The binder, an antibody Fv, covers a surface of the DUF1289 domain-containing protein from a Rhodospirillaceae bacterium. This surface consists of a loop bearing both hydrophobic and charged side chains, a neighbouring helix, and a charged helical stretch near the C-terminus.

Target sequence: MTTSSEINGALRRVVSPCAGVCVLHTESKLCLGCYRTIAEISHWQNMSATEQHRVMAKIAVRRAEDRCE

Starting binder: VH: QVQLVQSGGEVKKPGASVKVSCKASGYSFSESLISWVRQAPGQGLEWMGWIIPVLGTTKYAQKVQGRVSMTIDTHTSTANMELRSLRSDDTAVYYCAKSPDGDEDDDPDSKKWVWGQGTTVTVSS VL: DVVMTQSPLSLPVTLGQPASISCRSSQSLLFRRGENYLSWFQQRPGQSPRRLIYKASNRLSGVPDRFSGSGSGTDFTLKISRVEAEDVGVYYCMQSPGDTYTFGGGTKVEIK

Structure prediction before any mutation:
Amino acid sequence: MTTSSEINGALRRVVSPCAGVCVLHTESKLCLGCYRTIAEISHWQNMSATEQHRVMAKIAVRRAEDRCE
Amino acid sequence: QVQLVQSGGEVKKPGASVKVSCKASGYSFSESLISWVRQAPGQGLEWMGWIIPVLGTTKYAQKVQGRVSMTIDTHTSTANMELRSLRSDDTAVYYCAKSPDGDEDDDPDSKKWVWGQGTTVTVSS
Amino acid sequence: DVVMTQSPLSLPVTLGQPASISCRSSQSLLFRRGENYLSWFQQRPGQSPRRLIYKASNRLSGVPDRFSGSGSGTDFTLKISRVEAEDVGVYYCMQSPGDTYTFGGGTKVEIK
């Protein structure tokens, strides 16, 4: 594996977090497969790497909230 | 501010199709979920389905699955609902409605639904 | 799918008296953050519906405080502490913890 040749110190763009199943939660407008909002999905390809990483942080919080039910 | 204006009423024969239009203004149409809800005379509200304009993704209620198509015209900010193979029990007022864009904020003003004026469809034998 | 059952279907009430409307779902409406995804809508005669309550107990802005919602899981109640003439109409509960919406059958509130 050649993972050590990846860019060190530079912020990389995020591979889409789509899990292949998009079930929309009607009240939060979240996809329950990837935990992005409709707006986040719509704008993803035009986001900077910094913006994408901010969304990934929100996704982590959303997932954690659902695990603690 | 947010406004949904629907097409006019229609009279149809059983077996025909009807298309109801809903023109949106005052908000970001492409990212908002639009629902269709109908109400037969003297009856309750029945959710028919929703569409997400920017994704084209739909979800239909089981009762109308296979007979309904929901589409979007992004140039005119218009949602369309087509119901096929009409029966007399499809006679109803058809509403389009915009539900809130999310629930992450705590503002109760942001939890309102906005409804169109309704479109009467009469299916007469 | 989720079945929503309201009772009573018709509720005649004397002005100034309390009213209570029951809604039962075939599945628990608990979901994210321990919230109950149940709403109450009001439809006055000749008007489009209006959301009164979201997440079982939270009033929308402009909804009088005589309206209150309660309940959890599968059993929910809308109460009007003192019915006024403007409260005449049909009330619907609605489930939304998933990717669909389902309205209850409605409860018609009318003055005696």

All structures and effects described here come from computational prediction, and binding has not been measured. Residues are numbered sequentially along each chain, not by an antibody convention. Binder residues are marked heavy or light, and all others belong to the target. Each mutant is compared with the baseline, the best design up to that point.

## Mutant 1: light position 31

Asparagine in place of light Phe31 lowers predicted binding. In the starting design this CDR-L1 ring packs against target His25 and Leu32, whereas the mutant cannot be placed on the target with confidence. A small polar amide is probably a poor substitute for that broad nonpolar face.

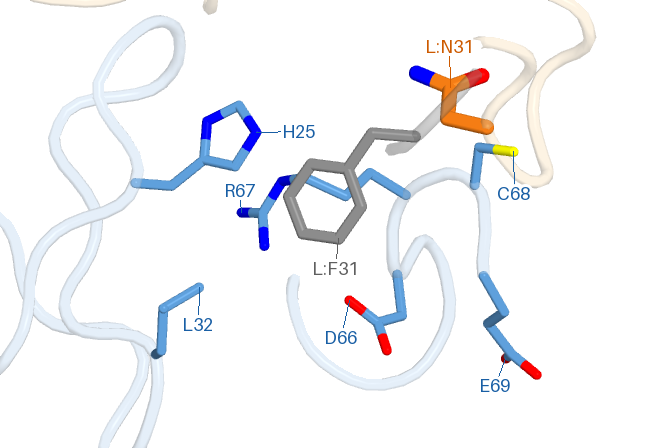
Asparagine in place of light Phe31 near target His25, Leu32 and Asp66, with the old side chain gray, the new one orange and target residues blue. In every panel, a dashed line is a polar contact in that particular model; the description keeps to bonds found in a majority of the models.

## Mutant 2: light position 98

Between the baseline and the mutant with glutamate in place of light Gly98, neither is the better predicted binder. Both residues hydrogen-bond to target Thr26 through the CDR-L3 backbone, which may explain why an added side chain matters little. The backbone of light Ser96 also gains a bond to His25, but the baseline stays.

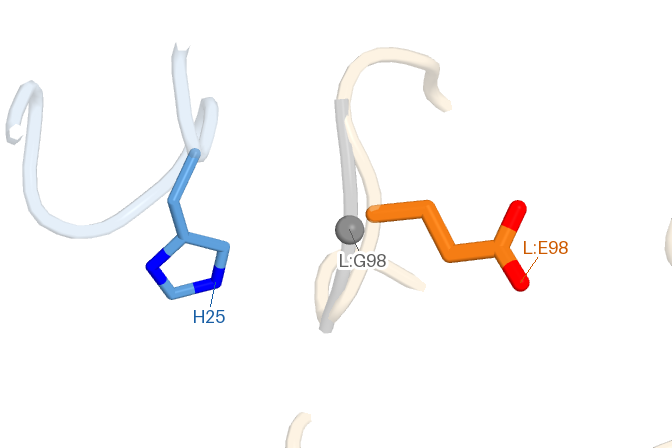
Glutamate in place of light Gly98, with target His25.

## Mutant 3: light position 94

Glutamine in place of light Met94 leaves predicted affinity essentially unaltered. Either side chain only grazes target Glu27, so this CDR-L3 position appears too peripheral for the extra polarity to count. Methionine is retained.

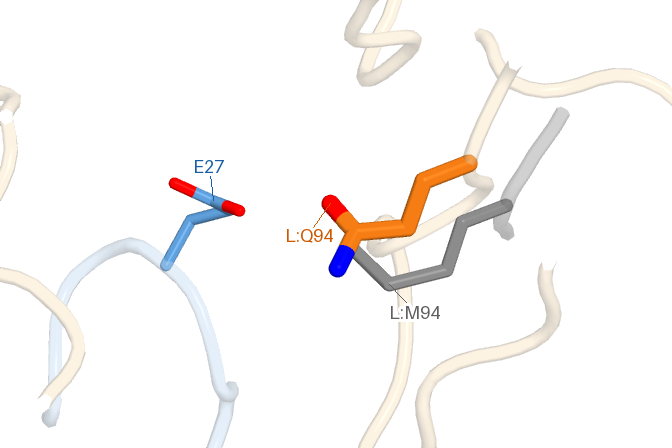
Glutamine in place of light Met94, with target Glu27.

## Mutant 4: heavy position 103

With tyrosine in place of heavy Asp103, predicted binding moves downward. The CDR-H3 aspartate lies against target Glu27 and Ser28 and shares a backbone hydrogen bond with Glu27. The mutant has no reliable pose, so the cause is uncertain, although the loop may depend on aspartate's shape or charge.

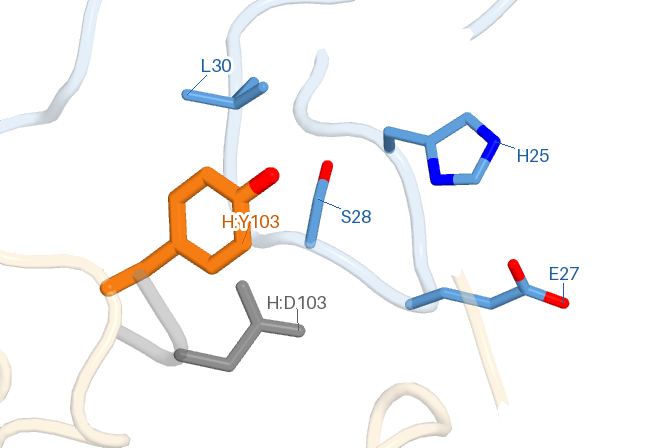
Tyrosine in place of heavy Asp103, with target His25, Glu27, Ser28 and Leu30.

## Mutant 5: light position 97

Compared with the baseline, the mutant with leucine in place of light Pro97 is the better predicted binder. Its backbone bond to target His25 persists, and new backbone bonds link light Ser96 to His25 and light Asp99 to Leu24. Heavy Ile52 loses its packing on Leu24, and heavy Asp103 its packing on Glu27. Removing the proline ring plausibly lets CDR-L3 settle along the target loop. This mutant becomes the baseline.

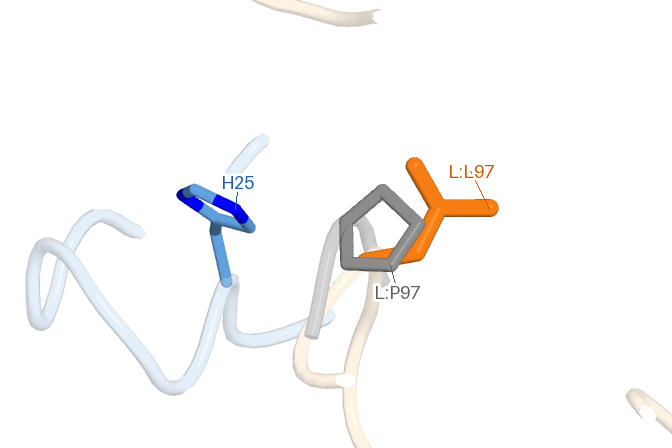
Leucine in place of light Pro97, with target His25.

## Mutant 6: light position 100

Leucine in place of light Thr100 sharply decreases predicted affinity. The threonine makes only marginal contact with target Thr26, yet the mutant yields no dependable pose. Direct contacts do not explain so large a loss; threonine may help shape CDR-L3.

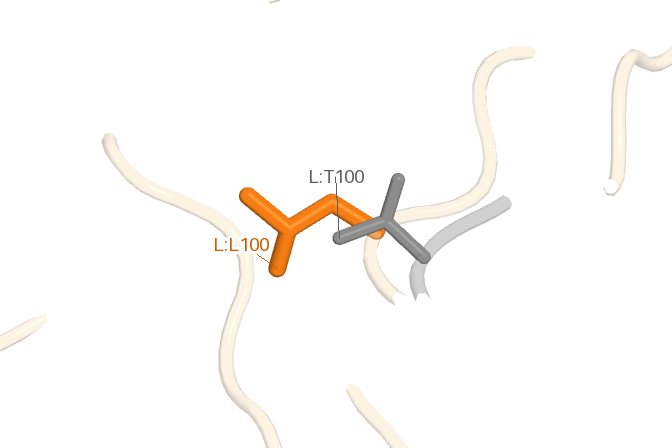
Leucine in place of light Thr100, with the mutant laid onto the earlier design's pose.

## Mutant 7: light position 34

For threonine in place of light Gly34, the predicted change in binding is steeply downward. The glycine has no stable contact with the target, and the mutant cannot be confidently positioned. One possibility is that CDR-L1 needs a backbone turn here that a branched residue cannot readily adopt.

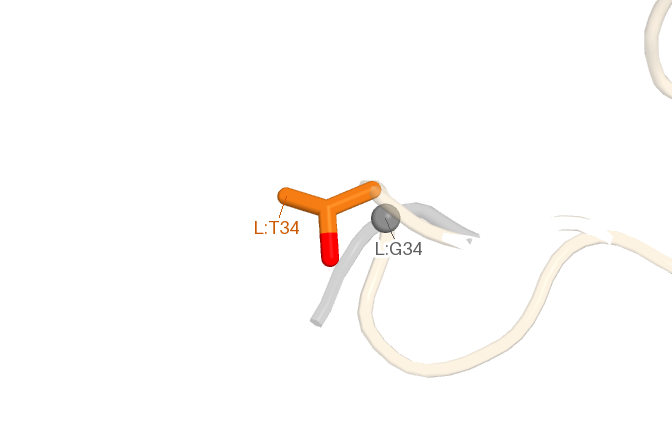
Threonine in place of light Gly34, with no target residue close enough to draw.

## Mutant 8: heavy position 33

Of the baseline and the mutant with valine in place of heavy Leu33, prediction favors the mutant. Leucine in this CDR-H1 position packs on target Lys29, while valine packs on both Lys29 and Leu24. Heavy Ile52 regains Leu24, and light Ser96 and Tyr101 gain hydrogen bonds to Thr26, although heavy Trp50 leaves Thr26 and light Asp99 leaves Leu24. The shorter side chain may let the target loop seat more snugly. Valine is carried forward alongside light Leu97.

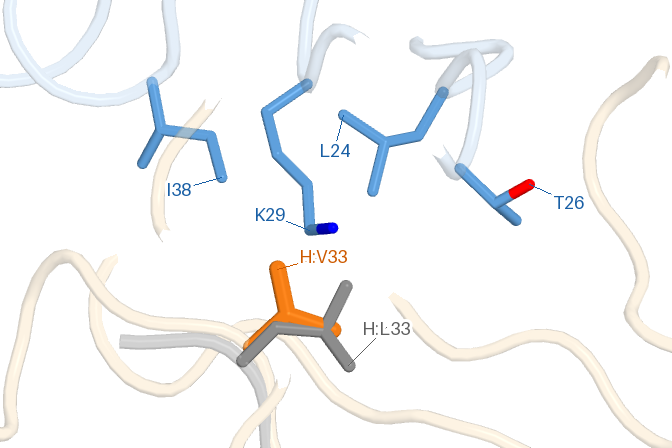
Valine in place of heavy Leu33, with target Leu24, Thr26, Lys29 and Ile38.

## Mutant 9: light position 31

Leucine in place of light Phe31 decreases predicted affinity. Phenylalanine packs on target His25, which leucine scarcely reaches. Light Ser96 also loses its backbone bond to His25 and its packing on Glu27, and heavy Asp103 loses a backbone bond to Ser28. Hydrophobicity alone seems insufficient without the flat ring.

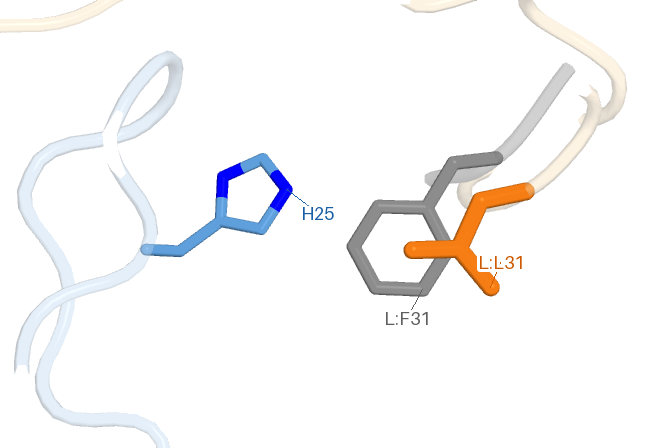
Leucine in place of light Phe31, with target His25.

## Mutant 10: heavy position 101

Glutamine in place of heavy Asp101 shifts predicted binding downward. Both CDR-H3 residues lie at the fringe of target Lys29, but in the mutant heavy Ser99 no longer hydrogen-bonds to that lysine. The aspartate's negative charge may help hold Lys29 in position even without a close contact.

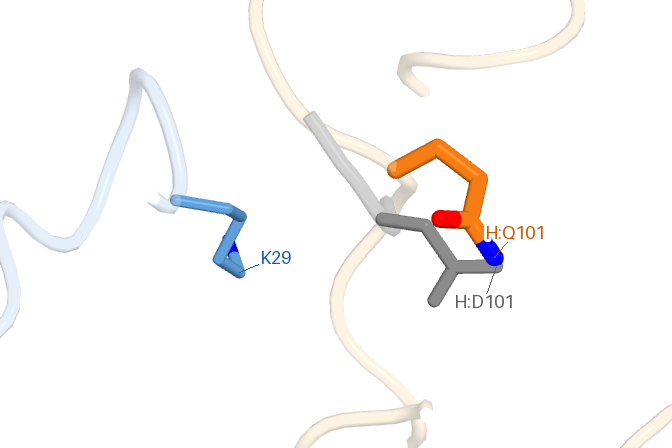
Glutamine in place of heavy Asp101, with target Lys29.

## Mutant 11: light position 31

Set against the mutant with tyrosine in place of light Phe31, the baseline is the better predicted binder. Tyrosine keeps the packing on target His25 and adds a hydrogen bond to Asp66, and heavy Glu104 gains packing on Arg62. However, the bonds from heavy Ser99 to Lys29 and from light Ser96 to His25 disappear. Accommodating the hydroxyl may displace the binder from the target loop.

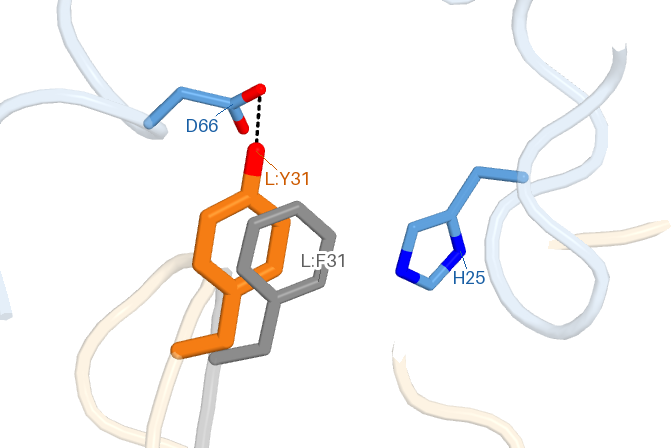
Tyrosine in place of light Phe31, with target His25 and Asp66.

## Mutant 12: heavy position 103

Serine in place of heavy Asp103 reduces predicted affinity. In this baseline the aspartate packs on target Ser28 and bonds to its backbone. Serine makes no lasting contact, and heavy Glu31 loses a hydrogen bond to Ser42. Since both a larger and a smaller neutral residue fare worse, size alone is an unlikely explanation.

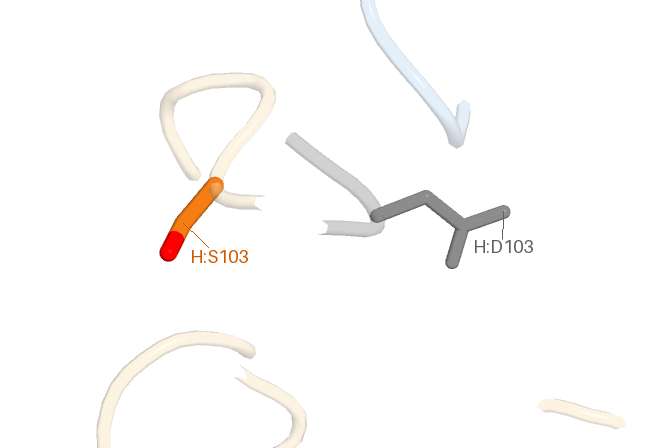
Serine in place of heavy Asp103, with the old binder laid onto the new pose.

## Mutant 13: heavy position 102

With asparagine in place of heavy Gly102, predicted binding shows no clear movement. The CDR-H3 glycine only brushes target Glu27, Ser28 and Lys29, whereas asparagine packs on Ser28 and hydrogen-bonds to its backbone. Heavy Asp103 loses its own bond to Ser28, and light Arg33 its packing on Glu65, so gains and losses appear to cancel. The baseline stands.

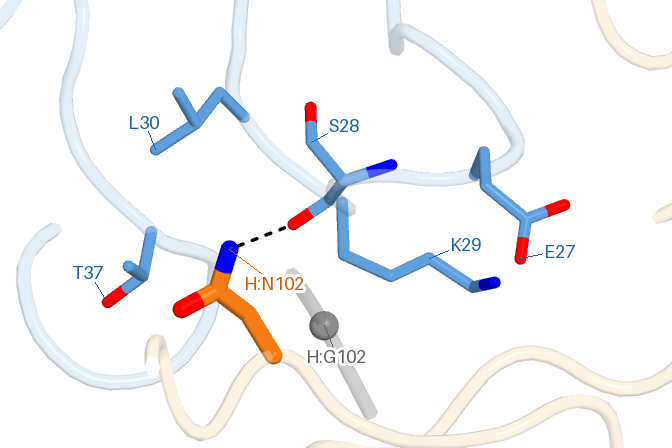
Asparagine in place of heavy Gly102, with target Glu27, Ser28, Lys29, Leu30 and Thr37.

## Mutant 14: heavy position 102

Neither the baseline nor the mutant with serine in place of heavy Gly102 is predicted to bind appreciably better. Serine skims target Ser28, Lys29 and Thr37, and heavy Asp103 again loses its backbone bond to Ser28. There seems to be room for a side chain, but this one adds no firm contact and is not kept.

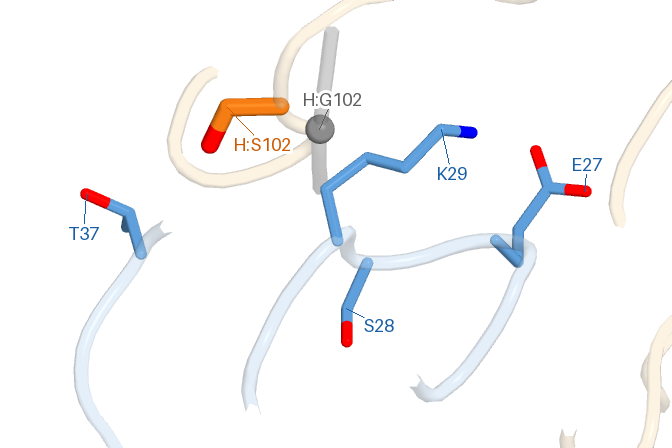
Serine in place of heavy Gly102, with target Glu27, Ser28, Lys29 and Thr37.

## Mutant 15: light position 96

Arginine in place of light Ser96 greatly decreases predicted affinity. The serine bonds through its backbone to target His25 and Thr26, and both packs on and hydrogen-bonds to Glu27. No credible pose emerges for the mutant. Although its charge complements Glu27, arginine is probably too bulky for this closely fitted part of CDR-L3.

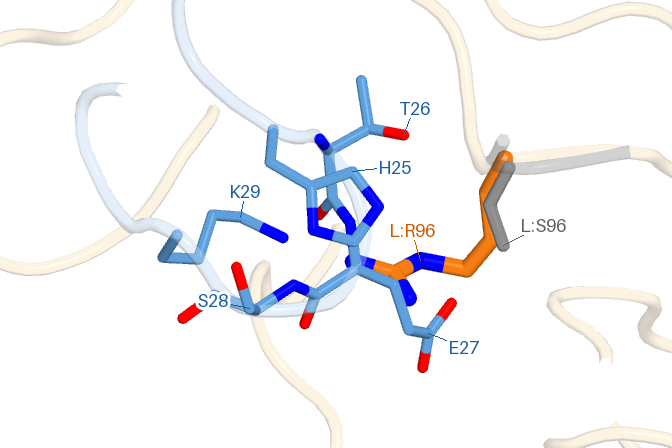
Arginine in place of light Ser96, laid onto the earlier design's pose, with target His25 through Lys29.

## Mutant 16: heavy position 102

For tyrosine in place of heavy Gly102, the predicted change in binding is upward. Where glycine hardly meets the target, tyrosine packs on Leu30 and Thr37 and hydrogen-bonds to Arg62. Heavy Leu55 gains packing on Ser42, and light Arg32 packs on and bonds to Leu32. Contacts of heavy Glu31 with Ser42 and heavy Ile52 with Leu24 are lost, as is the backbone bond of heavy Asp103 to Ser28. The ring apparently fills space that asparagine and serine leave open, and this mutant becomes the baseline.

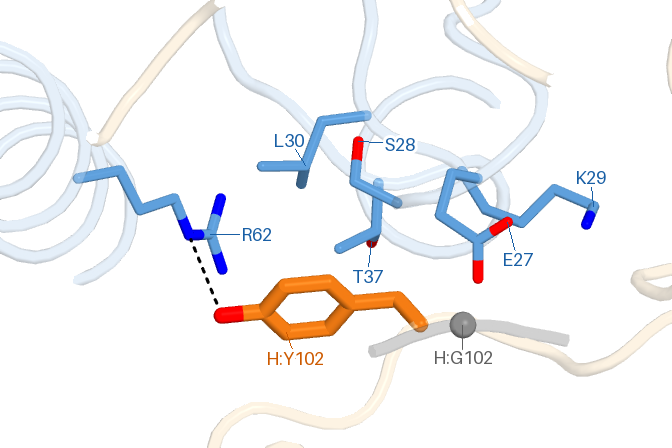
Tyrosine in place of heavy Gly102, with target Ser28, Leu30, Thr37 and Arg62.

## Mutant 17: light position 31

Between the current baseline and its mutant with asparagine in place of light Phe31, the baseline is by far the better predicted binder. Asparagine gives up target His25 and Leu32 and rests against the terminal Glu69. Light Arg32 also loses Leu32, and heavy Leu55 loses Ser42. New contacts of heavy Glu31 with Ser42, heavy Ile52 with Leu24 and heavy Glu104 with Arg62 do not compensate, which again suggests that the ring anchors CDR-L1.

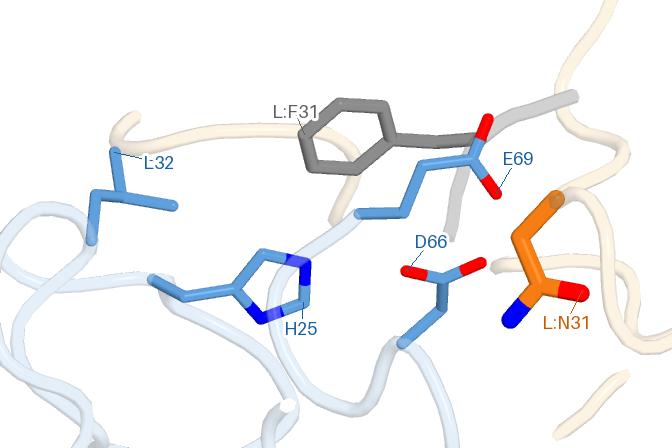
Asparagine in place of light Phe31, with target His25, Leu32, Asp66 and Glu69.

## Final design and preferences of the target

The best design is mutant 16, which combines light Leu97, heavy Val33 and heavy Tyr102. It is predicted to bind far better than the starting design, with moderate confidence in the modelled interface.

Final binder: VH: QVQLVQSGGEVKKPGASVKVSCKASGYSFSESVISWVRQAPGQGLEWMGWIIPVLGTTKYAQKVQGRVSMTIDTHTSTANMELRSLRSDDTAVYYCAKSPDYDEDDDPDSKKWVWGQGTTVTVSS VL: DVVMTQSPLSLPVTLGQPASISCRSSQSLLFRRGENYLSWFQQRPGQSPRRLIYKASNRLSGVPDRFSGSGSGTDFTLKISRVEAEDVGVYYCMQSLGDTYTFGGGTKVEIK

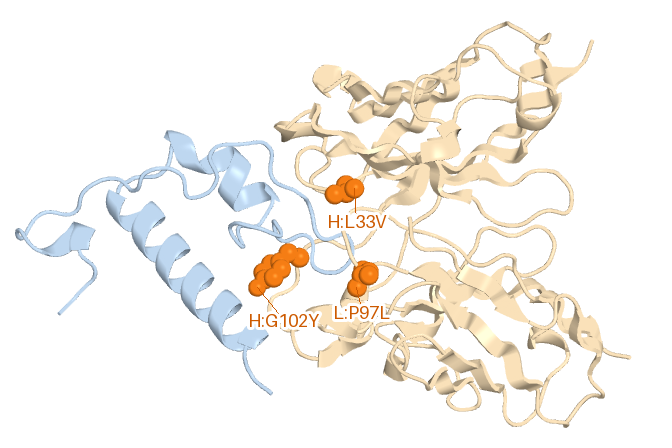
The final complex, with the target pale blue, the binder pale orange and side chains that differ from the start as orange spheres.

The predictions favor a binder that follows the target loop closely. Light residues 96 to 98 hold His25 and Thr26 through backbone bonds, with small serine preferred to arginine at 96 and leucine to proline at 97. Light 31 favors phenylalanine against His25 and Leu32. Heavy 33 favors compact valine beside Lys29, and heavy 102 a tyrosine that spans Leu30, Thr37 and Arg62.

Around this core, heavy Trp50, Ile52, Val54 and Leu55 pack on Leu24 and the adjacent helix, while light Arg32, Arg33 and Arg51 pair with Asp66, Glu65 and Glu27. These positions are not varied, so their individual value is unknown.

The predictions disfavor asparagine, leucine or tyrosine at light 31, and the neutral replacements tried for heavy Asp101 and Asp103. They also strongly disfavor threonine at light 34 and leucine at light 100, where the original residues have little direct contact with the target but may maintain the shape of the binding loops.